# Designing a minibinder for the molybdopterin synthase sulfur carrier subunit

Target sequence: MNVRYFAAARAAAGVDEERFELPAGSTVESLLAAVLDVERPGPPAGTPPLDRILARSSFLLNEVAVRDRTTVLAAGDVVDVLPPFAGG

Starting binder, 75 residues: SRAELRWQIREFRERARSIRLIARTNPRRARAVFDVVERLAGETMTPEARRILRGDRRYLRRVVEAALRRLAAAQ

The predicted pose of the binder on its target:
Amino acid sequence: MNVRYFAAARAAAGVDEERFELPAGSTVESLLAAVLDVERPGPPAGTPPLDRILARSSFLLNEVAVRDRTTVLAAGDVVDVLPPFAGG
Amino acid sequence: SRAELRWQIREFRERARSIRLIARTNPRRARAVFDVVERLAGETMTPEARRILRGDRRYLRRVVEAALRRLAAAQ
């Protein structure tokens, strides 16, 4: 399944898109934990760390807003990460 | 503050660029992302940033809508 990063999330992740292979039954929350486990260069100056960005972000799962992070994922799913405009 | 304003403008313009690129190959996804960005702008962007970006937001909407029209015409 794929994760796409926008704006500050892209800057903090260091890539536009990543692929993850997760066990059956994995959730959006499981995916976010996997995203934070990736070894990365530190964020650029002026960019918050990725964990703070994800905590405040909204997500799309296959073009539908995620309301509950316990939503179960499938192998072909795409998740978009959209940070708020508040407060860097 | 001026730093916050510049940050919000940059954040929007980065998303606008991404949405325009997505719109070229996946207009439905571009629309879904655009809708979330507009909601977040209404909820979390300062009034000054919203005012400065008013034209940018209108242009981005037109780009997304045009992409959807092209998709519909191709089907």
């Amino acid at each position: 399944m794929n994760v796409r990063y926008f704006a500050a999330a892209r800057a903090a992740a260091g890539v536009d898109e990543e692929r993850f292979e997760l066990p059956a039954g994995s959730t959006v929350e499981s995916l976010l934990a996997a995203v934070l486990d990736v070894e990365r260069p530190g964020p650029p100056a002026g960019t918050p760390p990725l964990d703070r960005i994800l905590a405040r972000s909204s997500f799309l799962l296959n073009e539908v807003a995620v309301r509950d992070r316990t939503t179960v994922l499938a192998a072909g799913d795409v998740v978009d990460v959209l940070p708020p405009f508040a407060g860097g | 503050s001026r730093a916050e304003l510049r940050w919000q403008i940059r954040e929007f313009r980065e998303r606008a660029r991404s949405i325009r690129l997505i719109a070229r190959t996946n207009p439905r996804r571009a629309r879904a992302v655009f809708d979330v960005v507009e909601r977040l702008a209404g909820e979390t962007m300062t009034p000054e940033a919203r005012r400065i970006l008013r034209g940018d937001r209108r242009y981005l909407r037109r780009v997304v809508e045009a992409a959807l029209r092209r998709l519909a015409a191709a089907q």

The site on this sulfur carrier subunit spans a sheet surface (Arg4, Phe6, Leu60, Asp80, Leu82), the nearby Ala7, Ala8 and Arg10, and the tail from Pro83 to Gly88. Two binder helices lie across it, surrounding the target's Phe85.

All structures and outcomes here come from computation, with no affinity measured. Each design modifies the best one so far, the working design, and is compared with it.

## 1. p.Phe12Ile

Can isoleucine stand in for a ring on binder helix 1?

Prediction: The replacement is strongly deleterious. Binder Phe12 rests against target Phe85, whereas the variant has no reliably modelled complex. Isoleucine's branched shape may fit poorly here.

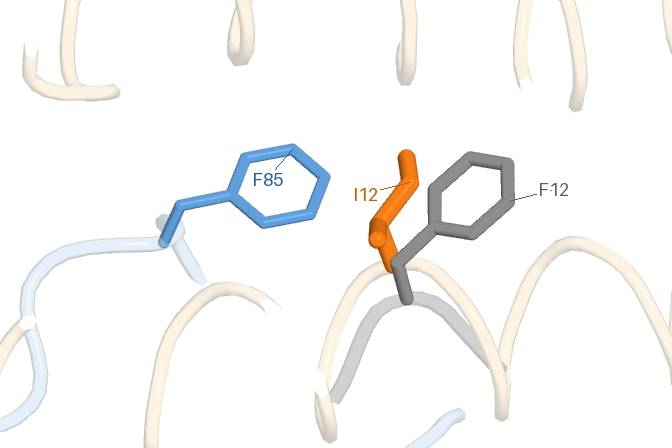
The p.Phe12Ile replacement, with the old side chain in gray, the new in orange and target Phe85 in blue. Each close-up shows one of several predicted models, with close polar atoms joined by dashes; the text follows the consensus of the predictions, so the two can differ.

## 2. p.Glu14Trp + p.Leu40Arg

What if helix 1 gains a ring and helix 2 a charge?

Prediction: The pair scores far below the working design. Binder Glu14 originally forms a salt bridge with target Arg10, and binder Leu40 covers target Leu82, Pro84 and Phe85. The new placement is uncertain; losing the bridge or burying a charge could be responsible.

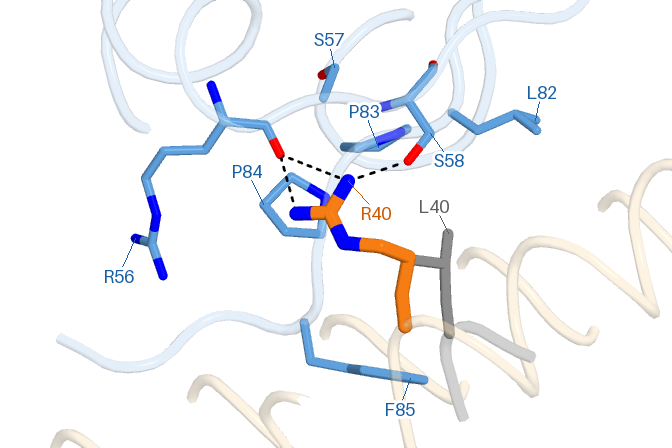
The p.Leu40Arg replacement near target Ser58, Leu82, Pro84 and Phe85.

## 3. p.Thr44Leu

Does leucine suit the end of helix 2?

Prediction: It is expected to reduce affinity greatly. Binder Thr44 touches target Pro84 through Ala86 and hydrogen-bonds to the Phe85 backbone. Leucine lacks the hydroxyl, which may explain why no convincing complex emerges.

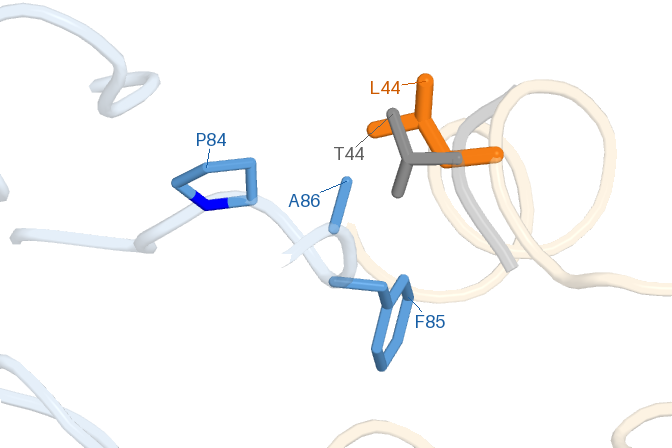
The p.Thr44Leu replacement beside target Pro84, Phe85 and Ala86.

## 4. p.Trp7Tyr + p.Glu11Gln

How does helix 1 take a smaller ring and an amide?

Prediction: The pair is roughly neutral and is not kept. Binder Tyr7 meets target Gly87 instead of Phe85 and Gly88, while binder Gln11 preserves the hydrogen bond to target Ala8. A new bond from binder Arg15 to target Pro84 may offset the lost salt bridge to target Arg10.

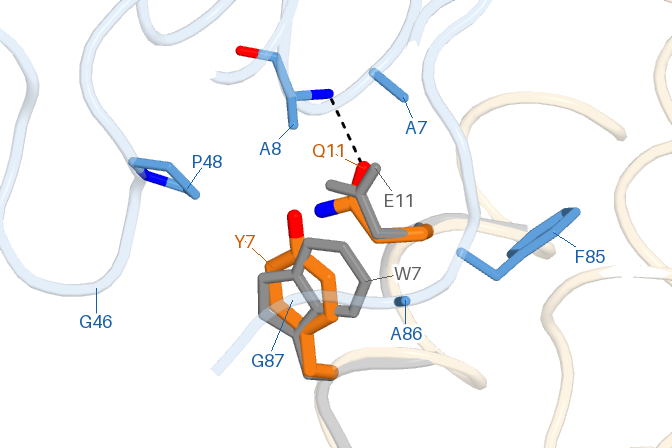
The p.Trp7Tyr + p.Glu11Gln pair with target Ala8, Phe85 and Gly87.

## 5. p.Arg29Glu + p.Met45Val

What about reversing a helix 2 charge and shortening a loop side chain?

Prediction: Modelled binding is sharply reduced, with no dependable placement. Binder Arg29 pairs with target Asp80, and binder Met45 touches target Phe85. Glutamate may repel Asp80, or valine may fall short of the ring.

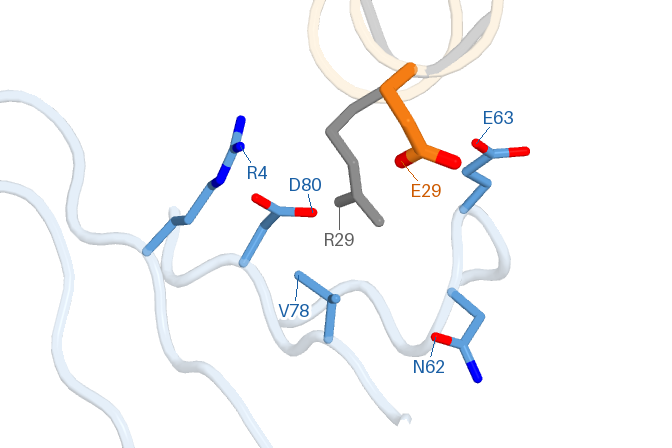
The p.Arg29Glu replacement, overlaid on the earlier pose, near target Arg4, Glu63 and Asp80.

## 6. p.Phe12Glu + p.Arg15Trp

What happens when an aromatic position shifts one turn along helix 1?

Prediction: The pair is beneficial and enters the working design. Binder Glu12 only grazes target Phe85. Binder Trp15 gives up arginine's hydrogen bond to target Pro83 but still covers Ala7, Pro83 and Phe85, adding Phe6 and Leu82. Broader nonpolar contact may help, though neither replacement is isolated here.

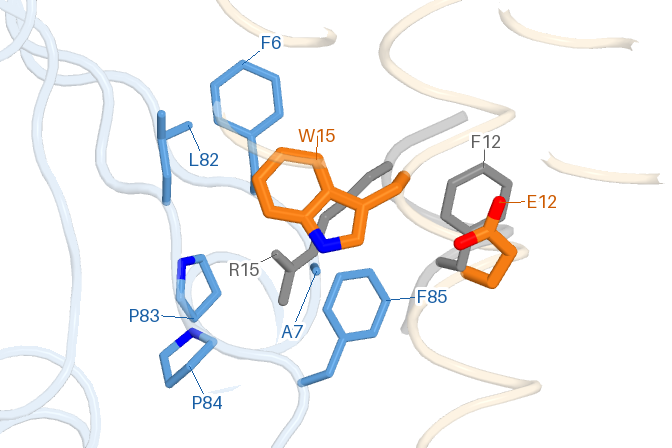
The p.Phe12Glu + p.Arg15Trp pair with target Phe6, Leu82, Pro83 and Phe85.

## 7. p.Trp15Val

Can valine replace the new tryptophan?

Prediction: Computed binding is essentially unchanged, and Trp15 stays. Binder Val15 reaches only target Phe6, but binder Val33 picks up target Leu60 and Leu82, and binder Trp7 gains target Gly88, perhaps compensating.

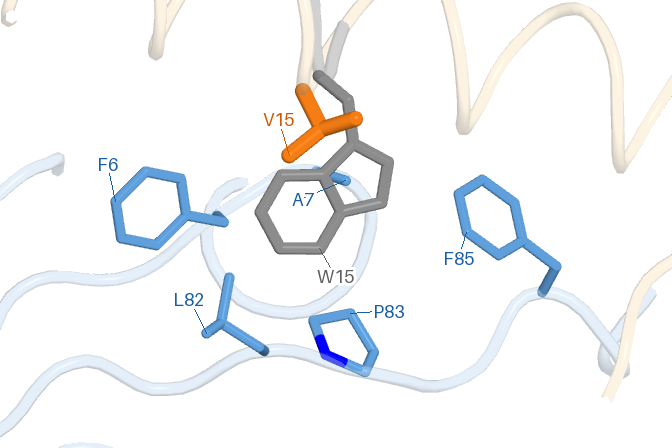
The p.Trp15Val replacement with target Phe6, Ala7, Leu82, Pro83 and Phe85.

## 8. p.Glu11Gln

What does this helix 1 amide do alone?

Prediction: It is expected to enhance affinity and is carried forward. Binder Gln11 keeps the hydrogen bond to the target's Ala8 backbone and the contact with Phe85, while binder Gln8 loses a hydrogen bond. The contacts do not explain the gain; an uncharged group may be easier to bury.

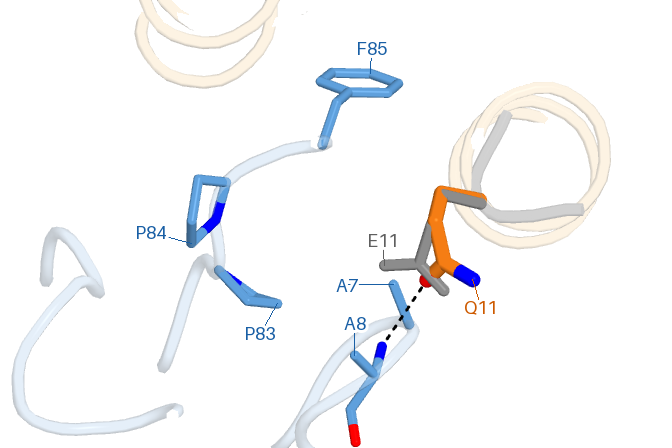
The p.Glu11Gln replacement near target Ala7, Ala8 and Phe85.

## 9. p.Ala32Leu

How does extra bulk on helix 2 fare?

Prediction: It scores below the working design. Binder residue 32 touches target Glu63 either way. Despite new contacts with target Thr47 and Gly88, binder Leu40 leaves target Pro84, suggesting an unfavorable shift.

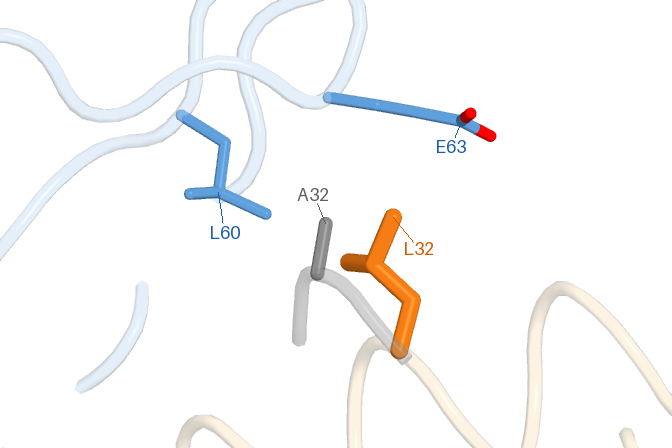
The p.Ala32Leu replacement beside target Leu60 and Glu63.

## 10. p.Trp7Gln + p.Ala41Ile

What if helix 1 sheds a ring while helix 2 gains bulk?

Prediction: Together they are strongly deleterious. Binder Trp7 contacts target Ala8, Thr47, Pro48 and Gly87 and bonds to the Phe85 backbone; glutamine merely brushes Ala86 and Gly87. Binder Ile41 still meets target Phe85, but binder Gln11 switches its hydrogen bond from target Ala8 to Ala86. Either replacement could be responsible.

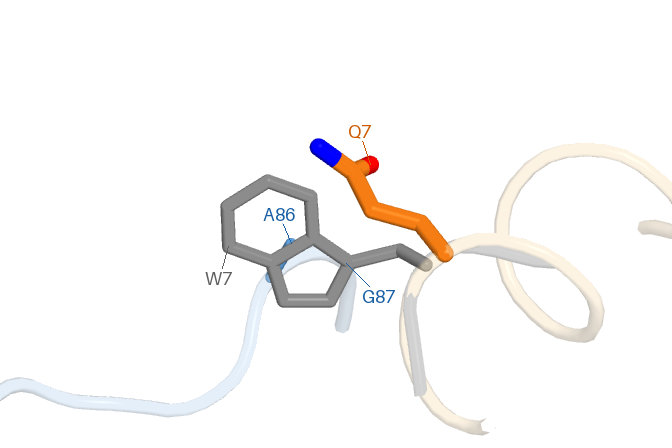
The p.Trp7Gln replacement near target Ala86 and Gly87, with the old binder overlaid on the new pose.

## 11. p.Leu40Phe

Does an aromatic side chain suit this helix 2 position?

Prediction: Expected binding is greatly reduced. Binder Leu40 nestles against target Leu82, Pro84 and Phe85. The variant cannot be placed with confidence, possibly because a rigid ring crowds this spot.

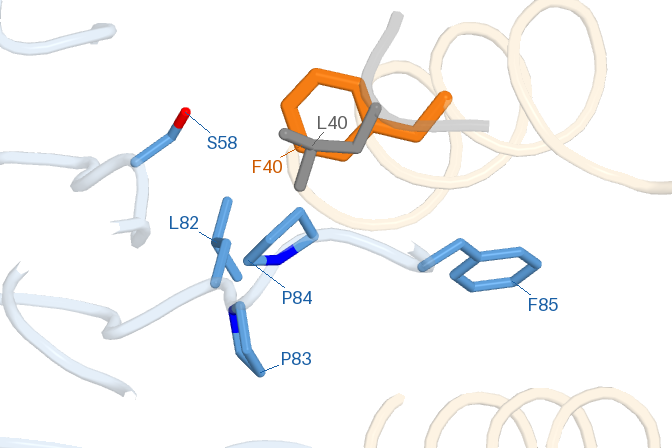
The p.Leu40Phe replacement among target Ser58, Leu82, Pro84 and Phe85.

## 12. p.Arg29Tyr

How does tyrosine compare with arginine early in helix 2?

Prediction: It scores above the working design and is adopted. Binder Arg29 pairs with target Asp80 but sits near the positive Arg4. Tyrosine hydrogen-bonds to both and lies against target Leu60 and Glu63, plausibly relieving repulsion while keeping a polar anchor.

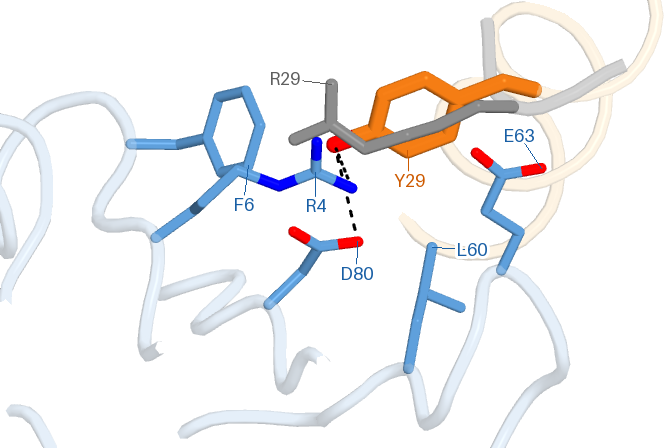
The p.Arg29Tyr replacement with target Arg4, Leu60, Glu63 and Asp80.

## 13. p.Tyr29Trp

What about a larger ring there?

Prediction: Tryptophan is expected to reduce affinity substantially. It reaches target Phe6 but loses Leu60 and the hydrogen bonds to Arg4 and Asp80, suggesting that tyrosine's hydroxyl matters.

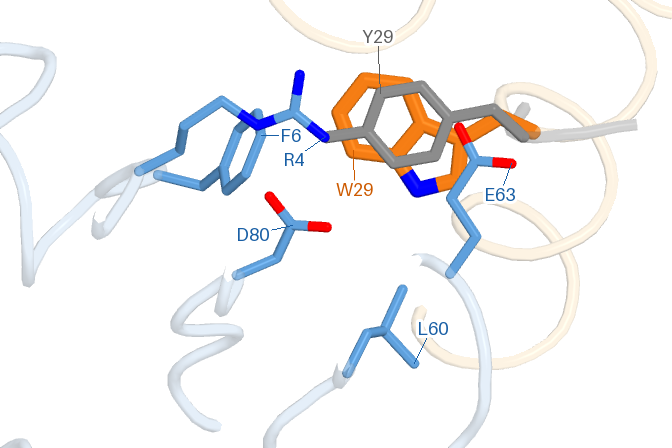
The p.Tyr29Trp replacement with target Arg4, Phe6, Leu60 and Asp80.

## 14. p.Trp15Phe

Can phenylalanine do tryptophan's job on helix 1?

Prediction: It is strongly deleterious. Binder Trp15 spans target Phe6 and the tail, while phenylalanine yields no trustworthy arrangement. Size alone cannot explain this, since valine is tolerated in an earlier background.

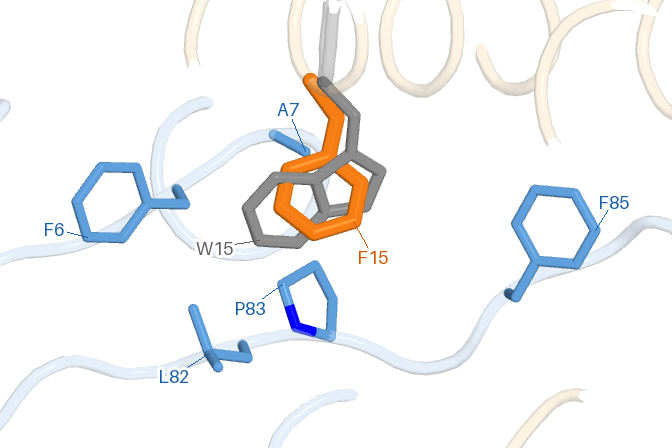
The p.Trp15Phe replacement near target Phe6, Leu82 and Phe85.

## 15. p.Glu12Arg

What does a charge reversal on helix 1 do?

Prediction: The variant scores far below the working design. Binder Arg12 touches target Phe85 more than glutamate does, yet binder Trp7, Glu14 and Ser18 lose target Thr47, Ala7 and Phe6, respectively. The helix may be displaced.

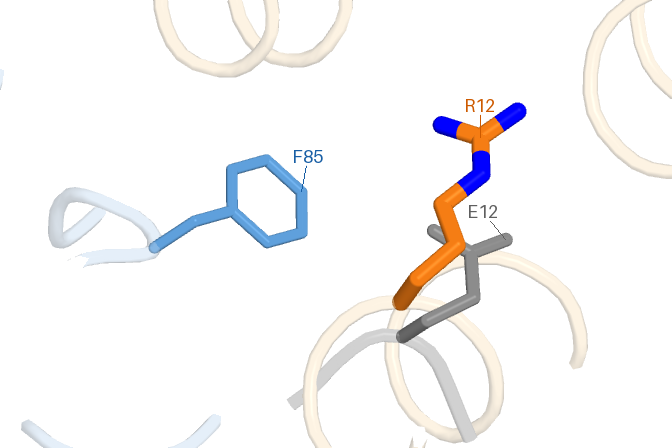
The p.Glu12Arg replacement beside target Phe85.

## 16. p.Trp15Ala

How does a methyl group fare at binder position 15?

Prediction: Modelled binding is severely reduced, and the binder's position becomes uncertain. Alanine probably cannot cover the nonpolar patch around target Phe6, which even valine reaches.

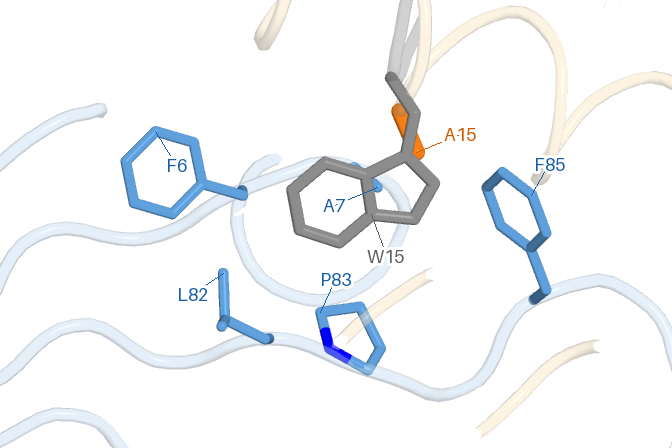
The p.Trp15Ala replacement near target Phe6, Pro83 and Phe85.

## 17. p.Gln11Arg + p.Ile22Met

Do longer side chains suit helix 1?

Prediction: The pair is strongly deleterious, leaving no reliable complex. Binder Gln11 bonds to target Ala8, and binder Ile22 leans on target Phe6. Arginine may disrupt the former contact, or flexible methionine may loosen the latter.

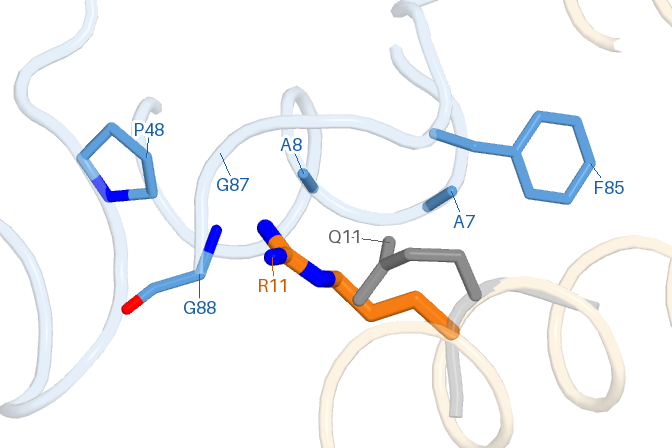
The p.Gln11Arg replacement, overlaid on the earlier pose, near target Ala8, Pro48 and Phe85.

## What this target wants

The best design carries p.Glu11Gln + p.Phe12Glu + p.Arg15Trp + p.Arg29Tyr. It scores far above the start, with a confidently predicted interface.

Final sequence: SRAELRWQIRQEREWARSIRLIARTNPRYARAVFDVVERLAGETMTPEARRILRGDRRYLRRVVEAALRRLAAAQ

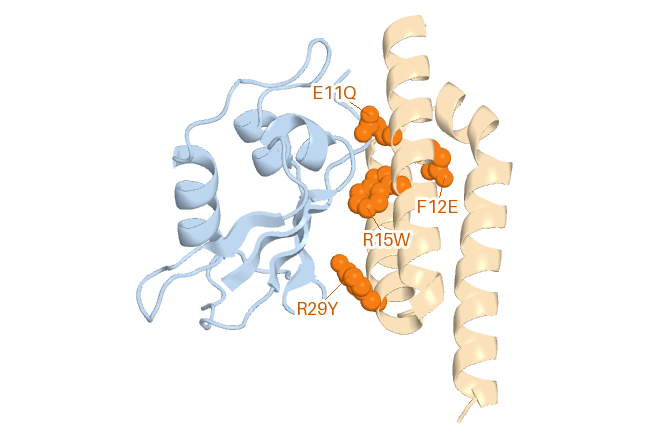
The final complex, with the target pale blue, the binder pale orange and the replaced side chains as orange spheres.

The predictions favor a binder that encloses target Phe85, covers Phe6 and Leu82, and hydrogen-bonds to exposed backbone. On binder helix 1, that means a broad ring at Trp7, a neutral amide at Gln11 and nonpolar coverage from Trp15, alongside Glu12. On helix 2, it means Tyr29 bridging target Arg4 and Asp80, a small Ala32, an aliphatic Leu40 and the hydroxyl of Thr44.

In the binder, the predictions disfavor isoleucine or arginine at 12, phenylalanine or alanine at 15, tryptophan at 29, leucine at 32 or 44, and phenylalanine at 40. Added bulk alone appears to offer little: shape and well-placed hydrogen bonds seem to count for more.